# Reading a nanobody interface on a FaeA/PapI family regulator

The target was a FaeA/PapI family transcriptional regulator from Escherichia, possibly one domain of it: MKKNHSLIVRFLIAKKNIGVDNVSTREIADSIELTIYQARQQLEYLCQYGVVERISTERGRPTMWRIPC

The starting design was a nanobody, numbered sequentially along its chain: QVKLEESGGGLVQAGGSLRLSCAASERSVSKKATAWFRQAPGAEREFVAVIMELIDFIYYADSVKGRFTISRDNAKVTVYLQMNNLKREDTAVYFCAVRVKPSGFLSAKDYDYWGQGTQVTVSS

Backbone model:
Amino acid sequence: MKKNHSLIVRFLIAKKNIGVDNVSTREIADSIELTIYQARQQLEYLCQYGVVERISTERGRPTMWRIPC
Amino acid sequence: QVKLEESGGGLVQAGGSLRLSCAASERSVSKKATAWFRQAPGAEREFVAVIMELIDFIYYADSVKGRFTISRDNAKVTVYLQMNNLKREDTAVYFCAVRVKPSGFLSAKDYDYWGQGTQVTVSS
Repeated sequence: MKKNHSLIVRFLIAKKNIGVDNVSTREIADSIELTIYQARQQLEYLCQYGVVERISTERGRPTMWRIPC
Repeated sequence: QVKLEESGGGLVQAGGSLRLSCAASERSVSKKATAWFRQAPGAEREFVAVIMELIDFIYYADSVKGRFTISRDNAKVTVYLQMNNLKREDTAVYFCAVRVKPSGFLSAKDYDYWGQGTQVTVSS
């Protein structure tokens, strides 16, 4: 949904402004009242078009997301 | 090589409106991300707004949200910036820019092609 895209981006920008670059799918889902599944679908879509960036640092860790640098 | 041509700038009184246009020379690049930036004298280029056609995504800088509207003519390779309730701090050279690879959208370095700029001057 278009509203959810804007909410995700605004949330990630707000986190970046306070020094938190990487945010989990769960935290994003909670912030905009989506299920983890809904949030992941939105984030994968945004990632495909370069709006957000997927970060995987270690095996077994949750997928993290950020505004691209 | 993509060419971008801005138009619509000029002198306007505070509270007034202007509509900027950005025409691209190639249709294919209009499907990526098109943004407006502005630059006041002595400052760095500042992000204003972006539109991404394929994912129906629009985003505004906080300083212009609610006053500026970015849009696209789907039949043409033209992106517009409608600027309402203009303020003195909106005085700047406005540039359109296009990003062809998904790298980011908020910084000038994220954009591959740039227009020449069009001056917007807001008087009291």

No experiment stands behind anything that follows: the structures and the outcomes alike are model-based predictions.

## CDR2 over Lys2, Tyr45 and Tyr49

The first mutant carried I55W and D56Y, neighbouring edits in CDR2, and was predicted to bind worse than the starting design, which stayed the running best. Ile55 had packed against the target's Tyr45 and Tyr49, while Asp56 had formed a salt bridge with the target's Lys2. The model could not place either new side chain reliably. Tyrosine has no negative charge to offer Lys2, which may be part of the loss, though the two edits were not separated.

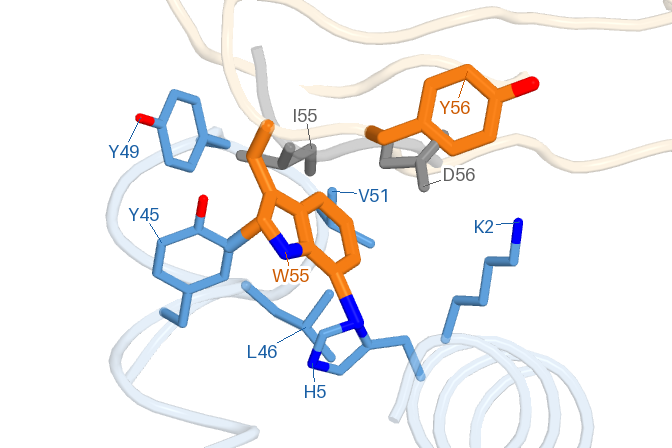
Close-up of I55W and D56Y, with the old side chains in gray, the new ones in orange and the target's Lys2, His5, Tyr45, Leu46, Tyr49 and Val51 in blue. These views use one predicted model apiece and draw its polar contacts as dashes; some don't hold up in repeat predictions, and the text doesn't count them.

Next came L54A in CDR2 with K101R in CDR3. This pair was predicted to be neutral, so the running best was kept. Leu54 had rested on the target's Tyr49, and the much smaller Ala54 still did. Position 101 had no steady contact with the target before or after. Presumably the small methyl group of alanine was enough to keep some nonpolar contact with the tyrosine.

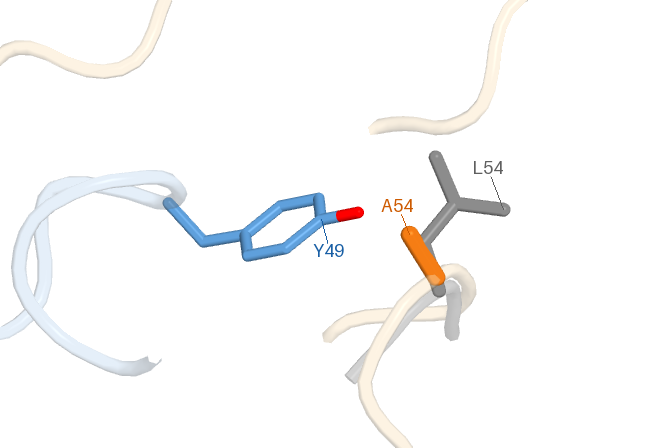
Close-up of L54A beside the target's Tyr49.

The third mutant combined F57L and Y59K in CDR2 with S103L in CDR3. It was far inferior by the score and was dropped. In the running best, Phe57 lay against the target's His5, Val9 and Val51, and Tyr59 covered Val9, Arg10 and Ile13. Ser103 only grazed Pro68. None of the replacements had a trustworthy position. A plausible contributor is Y59K, since a charged, flexible chain is a poor stand-in for an aromatic ring against Val9 and Ile13, but three edits moved at once.

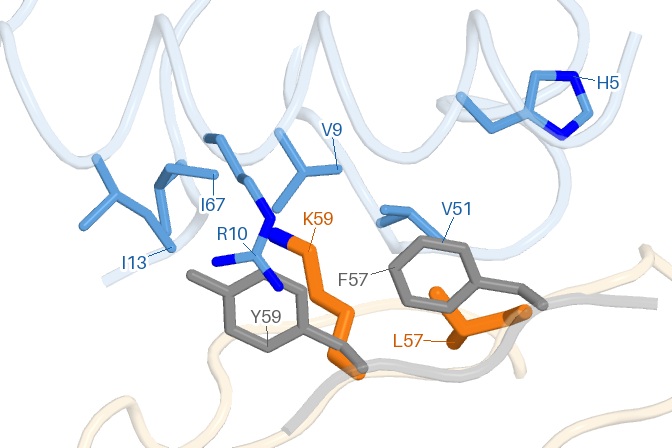
Close-up of F57L and Y59K, the mutant laid onto the earlier design's pose, with the target's His5, Val9, Arg10, Ile13, Val51 and Ile67.

## CDR3 beside Tyr49 and Gly50, and Tyr59 on the helix

R99W and G104T, both in CDR3, came next, and the modelled interaction got weaker; the running best did not change. The side chain of Arg99 had hydrogen-bonded to the backbone of the target's Tyr49. Gly104, with no side chain of its own, had sat lightly against Gly50 and Pro68. The model gave no dependable placement for Trp99 or Thr104. One possible reason is size: threonine adds bulk where glycine had fitted closely. The effect of R99W could not be told apart from it.

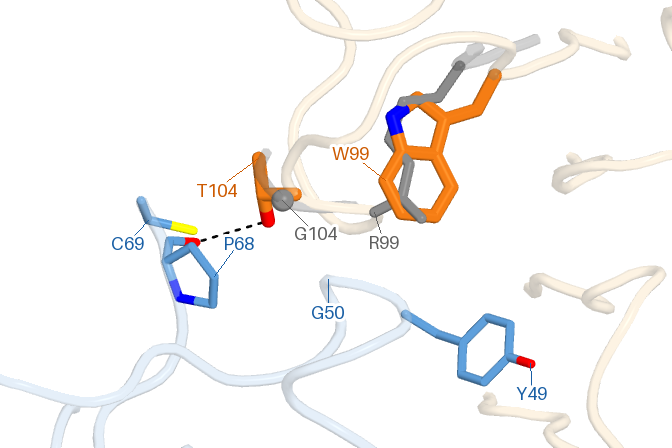
Close-up of R99W and G104T, with the target's Tyr49, Gly50, Pro68 and Cys69.

The following mutant held Y59W in CDR2 and L106H and K109Y in CDR3. By the score it was level with the running best, so it was not carried forward. Trp59 kept Tyr59's contacts with the target's Val9, Arg10 and Ile13 and added Ser6. In CDR3, Leu106 had packed on Ile13, whereas His106 made only slight contact with Ile67, Pro68 and Cys69. Lys109 had hydrogen-bonded through its side chain to the backbone of Cys69, and Tyr109 held no steady contact. The preserved aromatic surface at position 59 may have balanced the losses in CDR3.

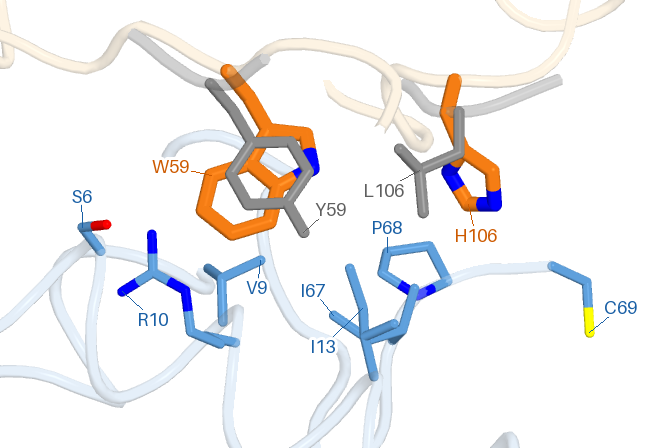
Close-up of Y59W and L106H, with the target's Ser6, Val9, Arg10, Ile13, Ile67, Pro68 and Cys69.

Position 59 was changed again in the mutant with Y59D, alongside G104Q. This one was predicted to be deleterious, and the running best stood. Tyr59 had covered Val9, Arg10 and Ile13 of the target, and Gly104 had lain close to Gly50 and Pro68. Neither new side chain could be located with confidence. Aspartate could in principle attract Arg10, but it is small and charged, and it probably gave up the nonpolar cover over Val9 and Ile13. G104Q may have added to the damage.

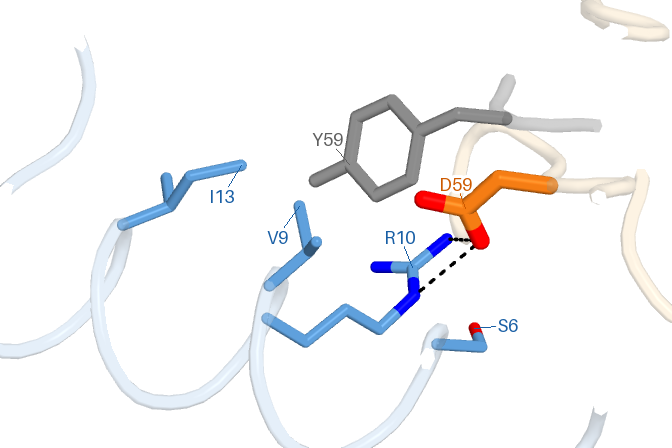
Close-up of Y59D, with the target's Ser6, Val9, Arg10 and Ile13.

## CDR2 across Val9, Tyr49 and Val51

L54N and F57Y, both in CDR2, made a mutant that was inferior by the score, and it was set aside. Leu54 had packed on the target's Tyr49, and Phe57 on His5, Val9 and Val51. The predicted positions of Asn54 and Tyr57 were too uncertain to interpret. F57Y keeps the ring but adds a hydroxyl group, which may be unwelcome beside two valines. L54N changed at the same time, so the blame remains shared.

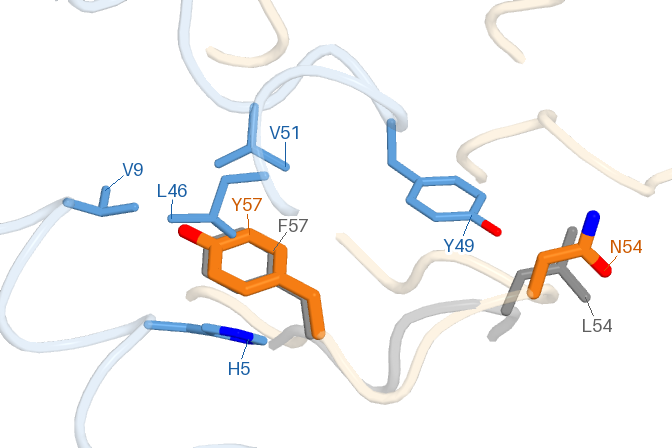
Close-up of L54N and F57Y, with the target's His5, Val9, Leu46, Tyr49 and Val51.

Then came Y59Q in CDR2 with F105D in CDR3, and the mutant was predicted to bind much worse. The running best was retained. Tyr59 had its familiar place over Val9, Arg10 and Ile13, and Phe105 had packed on the target's Val51. No reliable pose emerged for Gln59 or Asp105. Both edits replaced an aromatic ring with something polar, and F105D also put a charge where a nonpolar group had met a valine. That mismatch likely mattered, although the division between the two edits is unknown.

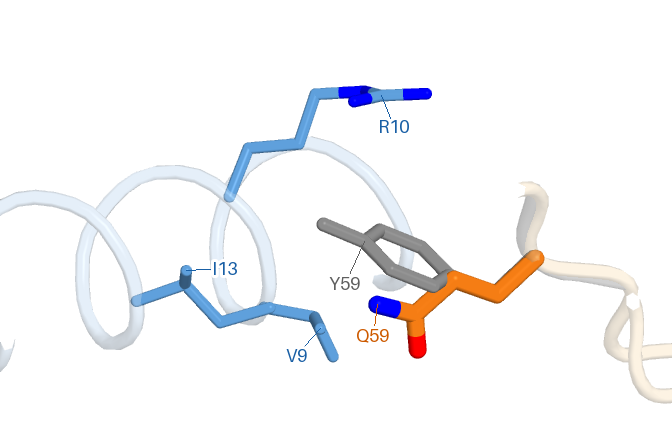
Close-up of Y59Q, the mutant laid onto the earlier design's pose, with the target's Val9, Arg10 and Ile13.

The next mutant paired L54K with F57L in CDR2. It was superior by the score and became the running best. Lys54 still lay against the target's Tyr49, as Leu54 had. Leu57 kept Phe57's contacts with His5, Val9 and Val51 and reached Ser6 as well. Elsewhere, the backbone of Ile55 gained a hydrogen bond to His5, and Phe105 now packed on Val9. Leucine is nonpolar, so it plausibly suited the two valines, but the gain belongs to the pair of edits.

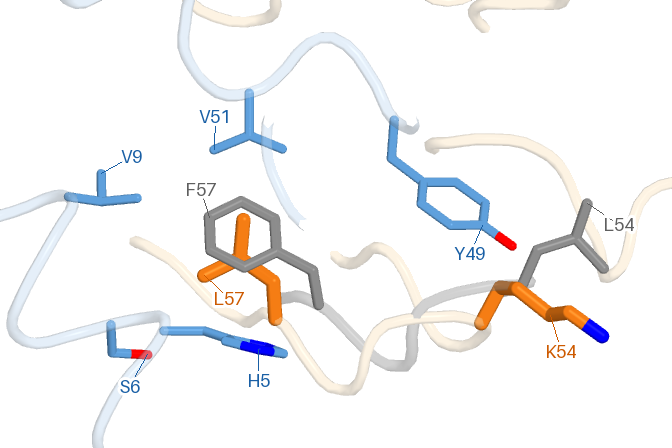
Close-up of L54K and F57L, with the target's His5, Ser6, Val9, Tyr49 and Val51.

## The approaches to Lys2 and Cys69

E53P in CDR2 was joined by K101R and K109R in CDR3. This mutant was predicted to bind better and took over as the running best. Glu53 had made no steady contact, while Pro53 lightly touched the target's Lys2. Position 101 stayed clear of the target. Arg109 kept the side-chain hydrogen bond to the backbone of Cys69 that Lys109 had made.

The rest of CDR2 rearranged. Met52 gained packing on Tyr49, and Ile55 on His5 and Val51. Leu57 lost its contacts with His5 and Val51, and the backbone of Ile58 lost a hydrogen bond to Ser6. The added nonpolar packing may have outweighed those losses, but the contacts do not show which edit brought the benefit.

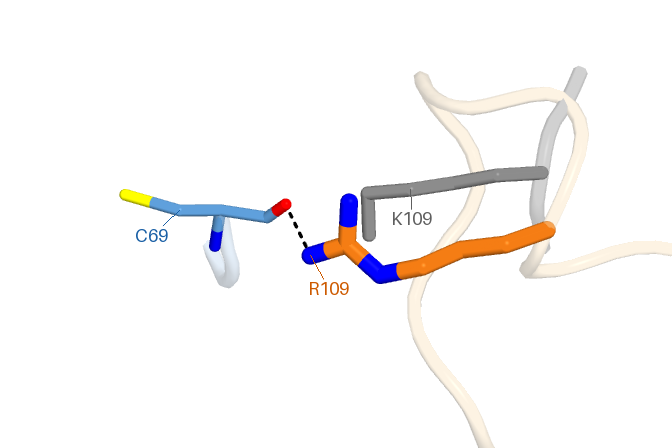
Close-up of K109R beside the target's Cys69.

L57H and I58Y in CDR2 were tried with R109L in CDR3, and the modelled interaction became much weaker. The running best was left as it was. There, Leu57 packed on the target's Val9 and Arg10, Ile58 brushed Arg10, and Arg109 held the backbone of Cys69 through its side chain. The model was unsure where any of the new side chains went. Histidine is more polar than leucine and so may be a poorer match for Val9, but the other two edits could have contributed as much.

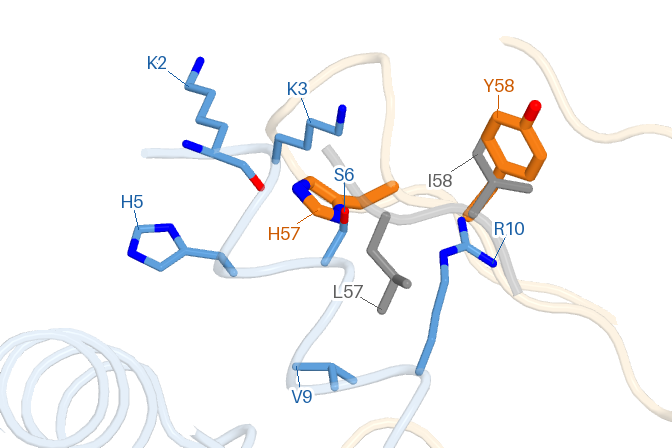
Close-up of L57H and I58Y, the mutant laid onto the earlier design's pose, with the target's Lys2, Lys3, His5, Ser6, Val9 and Arg10.

A mutant with I55L in CDR2 and F105L in CDR3 was predicted to be strongly deleterious, and it went no further. Ile55 had nestled among the target's His5, Leu46, Tyr49 and Val51. Phe105 had packed on Ile13, Val51 and Ile67. Neither leucine received a confident placement. Both edits kept a nonpolar side chain, so polarity cannot be the explanation. The loss of phenylalanine's broad ring may be, with the change of shape at position 55 as another candidate.

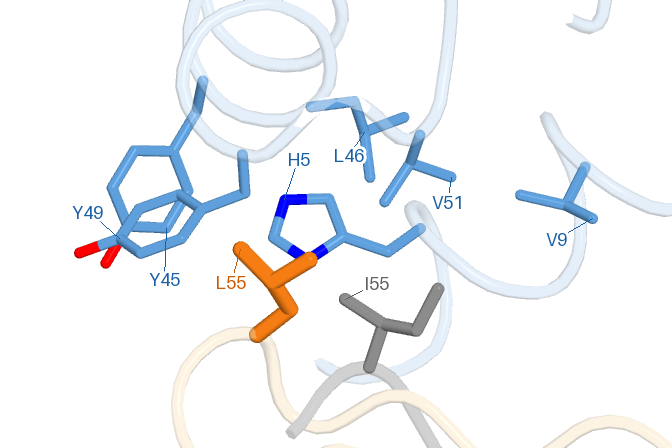
Close-up of I55L, with the target's His5, Val9, Tyr45, Leu46, Tyr49 and Val51.

## CDR3 near Glu53 and Ile67, with CDR2 alongside

P53N in CDR2 and S103D in CDR3 gave a mutant that was predicted to bind worse, so the running best held. Asn53 lost the light touch that the binder's Pro53 had on the target's Lys2. Ser103 had barely met Gly50, and Asp103 ended up near the target's Glu53. Two negative charges close together repel, which offers a likely reason for some of the drop. Packing also fell away between Met52 and Tyr49, Ile55 and His5, and Phe105 and Ile67, while the binder's Lys65 came close to the like-charged Arg10.

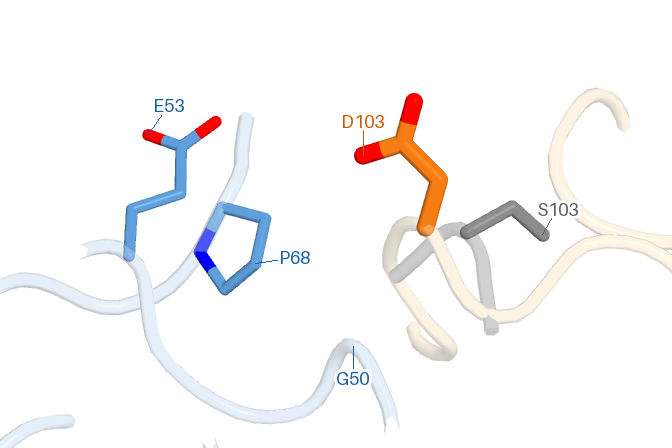
Close-up of S103D, with the target's Gly50, Glu53 and Pro68.

I58L and Y59F in CDR2, together with F105Y in CDR3, looked like gentle edits, yet the mutant was far inferior by the score. It was discarded. Ile58 had grazed the target's Arg10, Tyr59 had packed on Ile13, and Phe105 had sat against Ile13, Val51 and Ile67. All the replacements were modelled without a firm position. F105Y added a hydroxyl group beside nonpolar residues, a possible cause, but the edits were never tested apart.

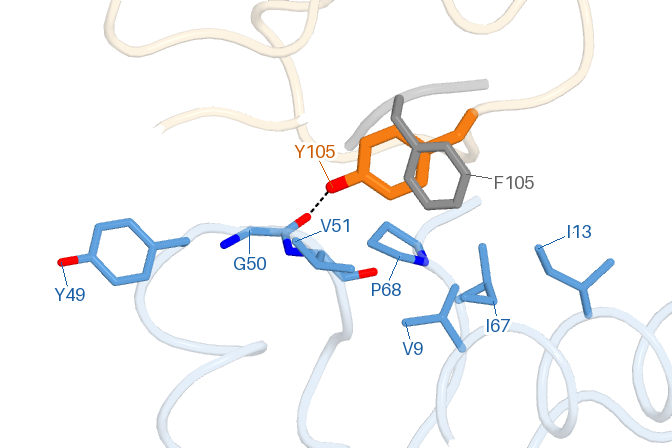
Close-up of F105Y, with the target's Val9, Ile13, Tyr49, Gly50, Val51, Ile67 and Pro68.

The next combination was D56P in CDR2 with R99K and L106V in CDR3. It was predicted to bind far worse, leaving the running best in place. Asp56 had lightly touched the target's Lys2 and Ser6, Arg99 had hydrogen-bonded to the backbone of Tyr49, and Leu106 had made slight contact with Ile67. The new side chains had no settled pose. D56P removed a negative charge from the neighbourhood of Lys2, which may have hurt. R99K kept its positive charge, so charge alone does not explain any loss there.

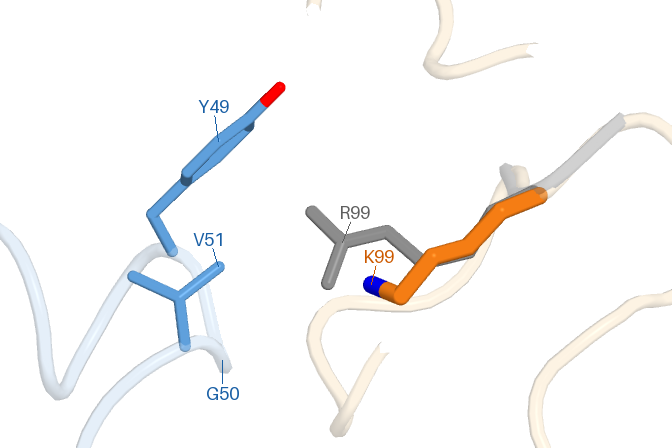
Close-up of R99K, the mutant laid onto the earlier design's pose, with the target's Tyr49, Gly50 and Val51.

## CDR1, then Lys2 and Tyr49 again

Attention moved to CDR1 with K32D and T34M. The pair was predicted to be beneficial, and the mutant became the running best. Neither position had a steady contact with the target, before or after. The recorded changes even pointed the other way: a backbone hydrogen bond between Gly104 and the target's Gly50 disappeared, as did the packing of Phe105 on Ile67. The contacts therefore do not explain the improvement.

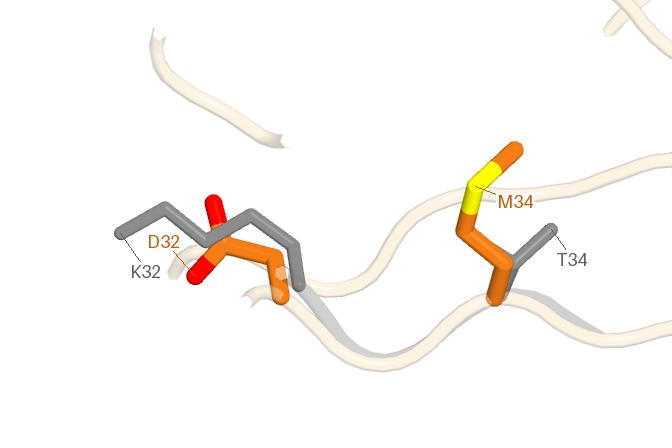
Close-up of K32D and T34M, with no target residue close enough to be drawn.

P53E and D56Y, both in CDR2, were predicted to be severely deleterious, and the running best was kept. The binder's Pro53 had touched the target's Lys2 lightly, and Glu53 made no steady contact. Tyr56 still packed on Lys2, as Asp56 had, but without a negative charge to pair with it, which may have weakened the contact.

The whole pose shifted too. Ile55 gained a backbone hydrogen bond to His5 and packing on Tyr45, and Leu57 packed on Val9. In exchange, Met52 lost Tyr49, and Ile55 lost its packing on His5 and Leu46.

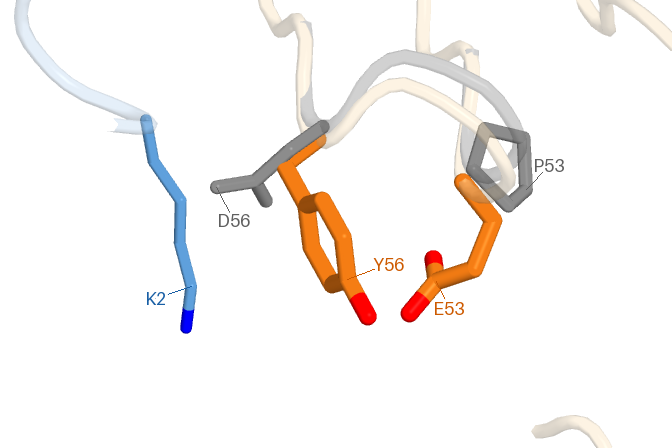
Close-up of P53E and D56Y, the old binder laid onto the new pose, with the target's Lys2.

K54T in CDR2 and R99L in CDR3 formed a mutant that scored about the same as the running best, which was not replaced. Thr54 still packed on the target's Tyr49. Leu99 lost both the packing on Tyr49 and the side-chain hydrogen bond to its backbone that Arg99 had supplied. Meanwhile, the backbone of Asp56 gained a hydrogen bond to Ser6, and Pro102 packed on Gly50 and Val51. Those new contacts may have offset what Arg99 had provided.

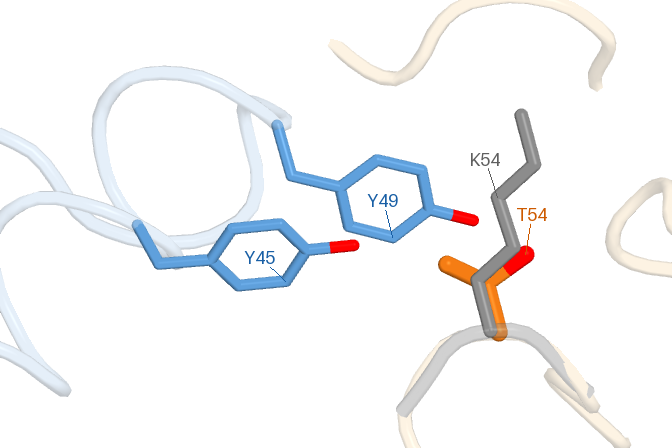
Close-up of K54T, with the target's Tyr45 and Tyr49.

## What this target wants from a binder

The overall best was the mutant that brought in K32D and T34M, built on L54K, F57L, E53P, K101R and K109R. It was predicted to bind far better than the starting design, through an interface modelled with moderate confidence: QVKLEESGGGLVQAGGSLRLSCAASERSVSKDAMAWFRQAPGAEREFVAVIMPKIDLIYYADSVKGRFTISRDNAKVTVYLQMNNLKREDTAVYFCAVRVRPSGFLSARDYDYWGQGTQVTVSS

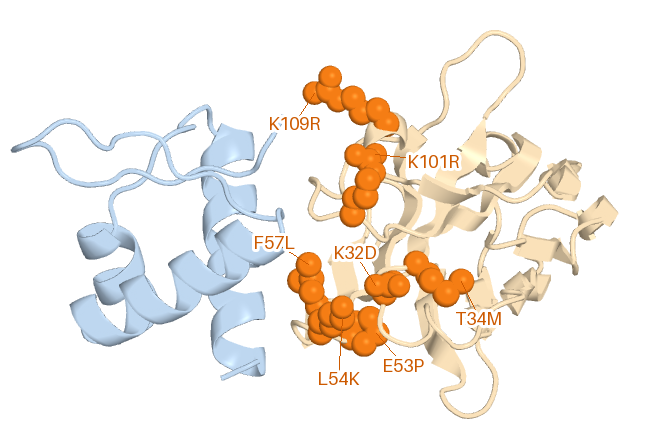
The whole final complex, with the target in pale blue, the binder in pale orange and the side chains that differ from the start as orange spheres.

The predictions favor a nonpolar centre. In CDR2, position 55 is best left as isoleucine, facing His5, Leu46, Tyr49 and Val51; tryptophan and leucine both appeared in losing mutants, though never alone. Position 57 favors leucine near Ser6 and Arg10, while tyrosine and histidine came with losses. Position 59 calls for an aromatic side chain over Ile13. Tryptophan was tolerated there, whereas lysine, aspartate and glutamine all accompanied worse predictions. Phenylalanine did too, but alongside other edits.

In CDR3, phenylalanine at position 105 suits Val9, Ile13 and Val51. Aspartate, leucine and tyrosine there all came with large predicted losses, each in company.

Around that centre, polar contacts have their place. Aspartate at position 56 is the sensible choice beside Lys2, since both mutants with tyrosine and the one with proline did worse. Position 54 is more forgiving against Tyr49: lysine was in a winning pair, and alanine and threonine were in neutral mutants, but asparagine was in a losing one. Arginine at position 109 can hold the backbone of Cys69, yet a mutant with tyrosine there was neutral, so that bond may not be essential. The same caution applies to Arg99, whose change to leucine came at no predicted cost in its pairing.

The predictions advise against adding a side chain at Gly104 or a negative charge at position 103, near the target's Glu53, though neither was tested alone. The CDR1 edits are worth keeping, with the reason for their benefit still open.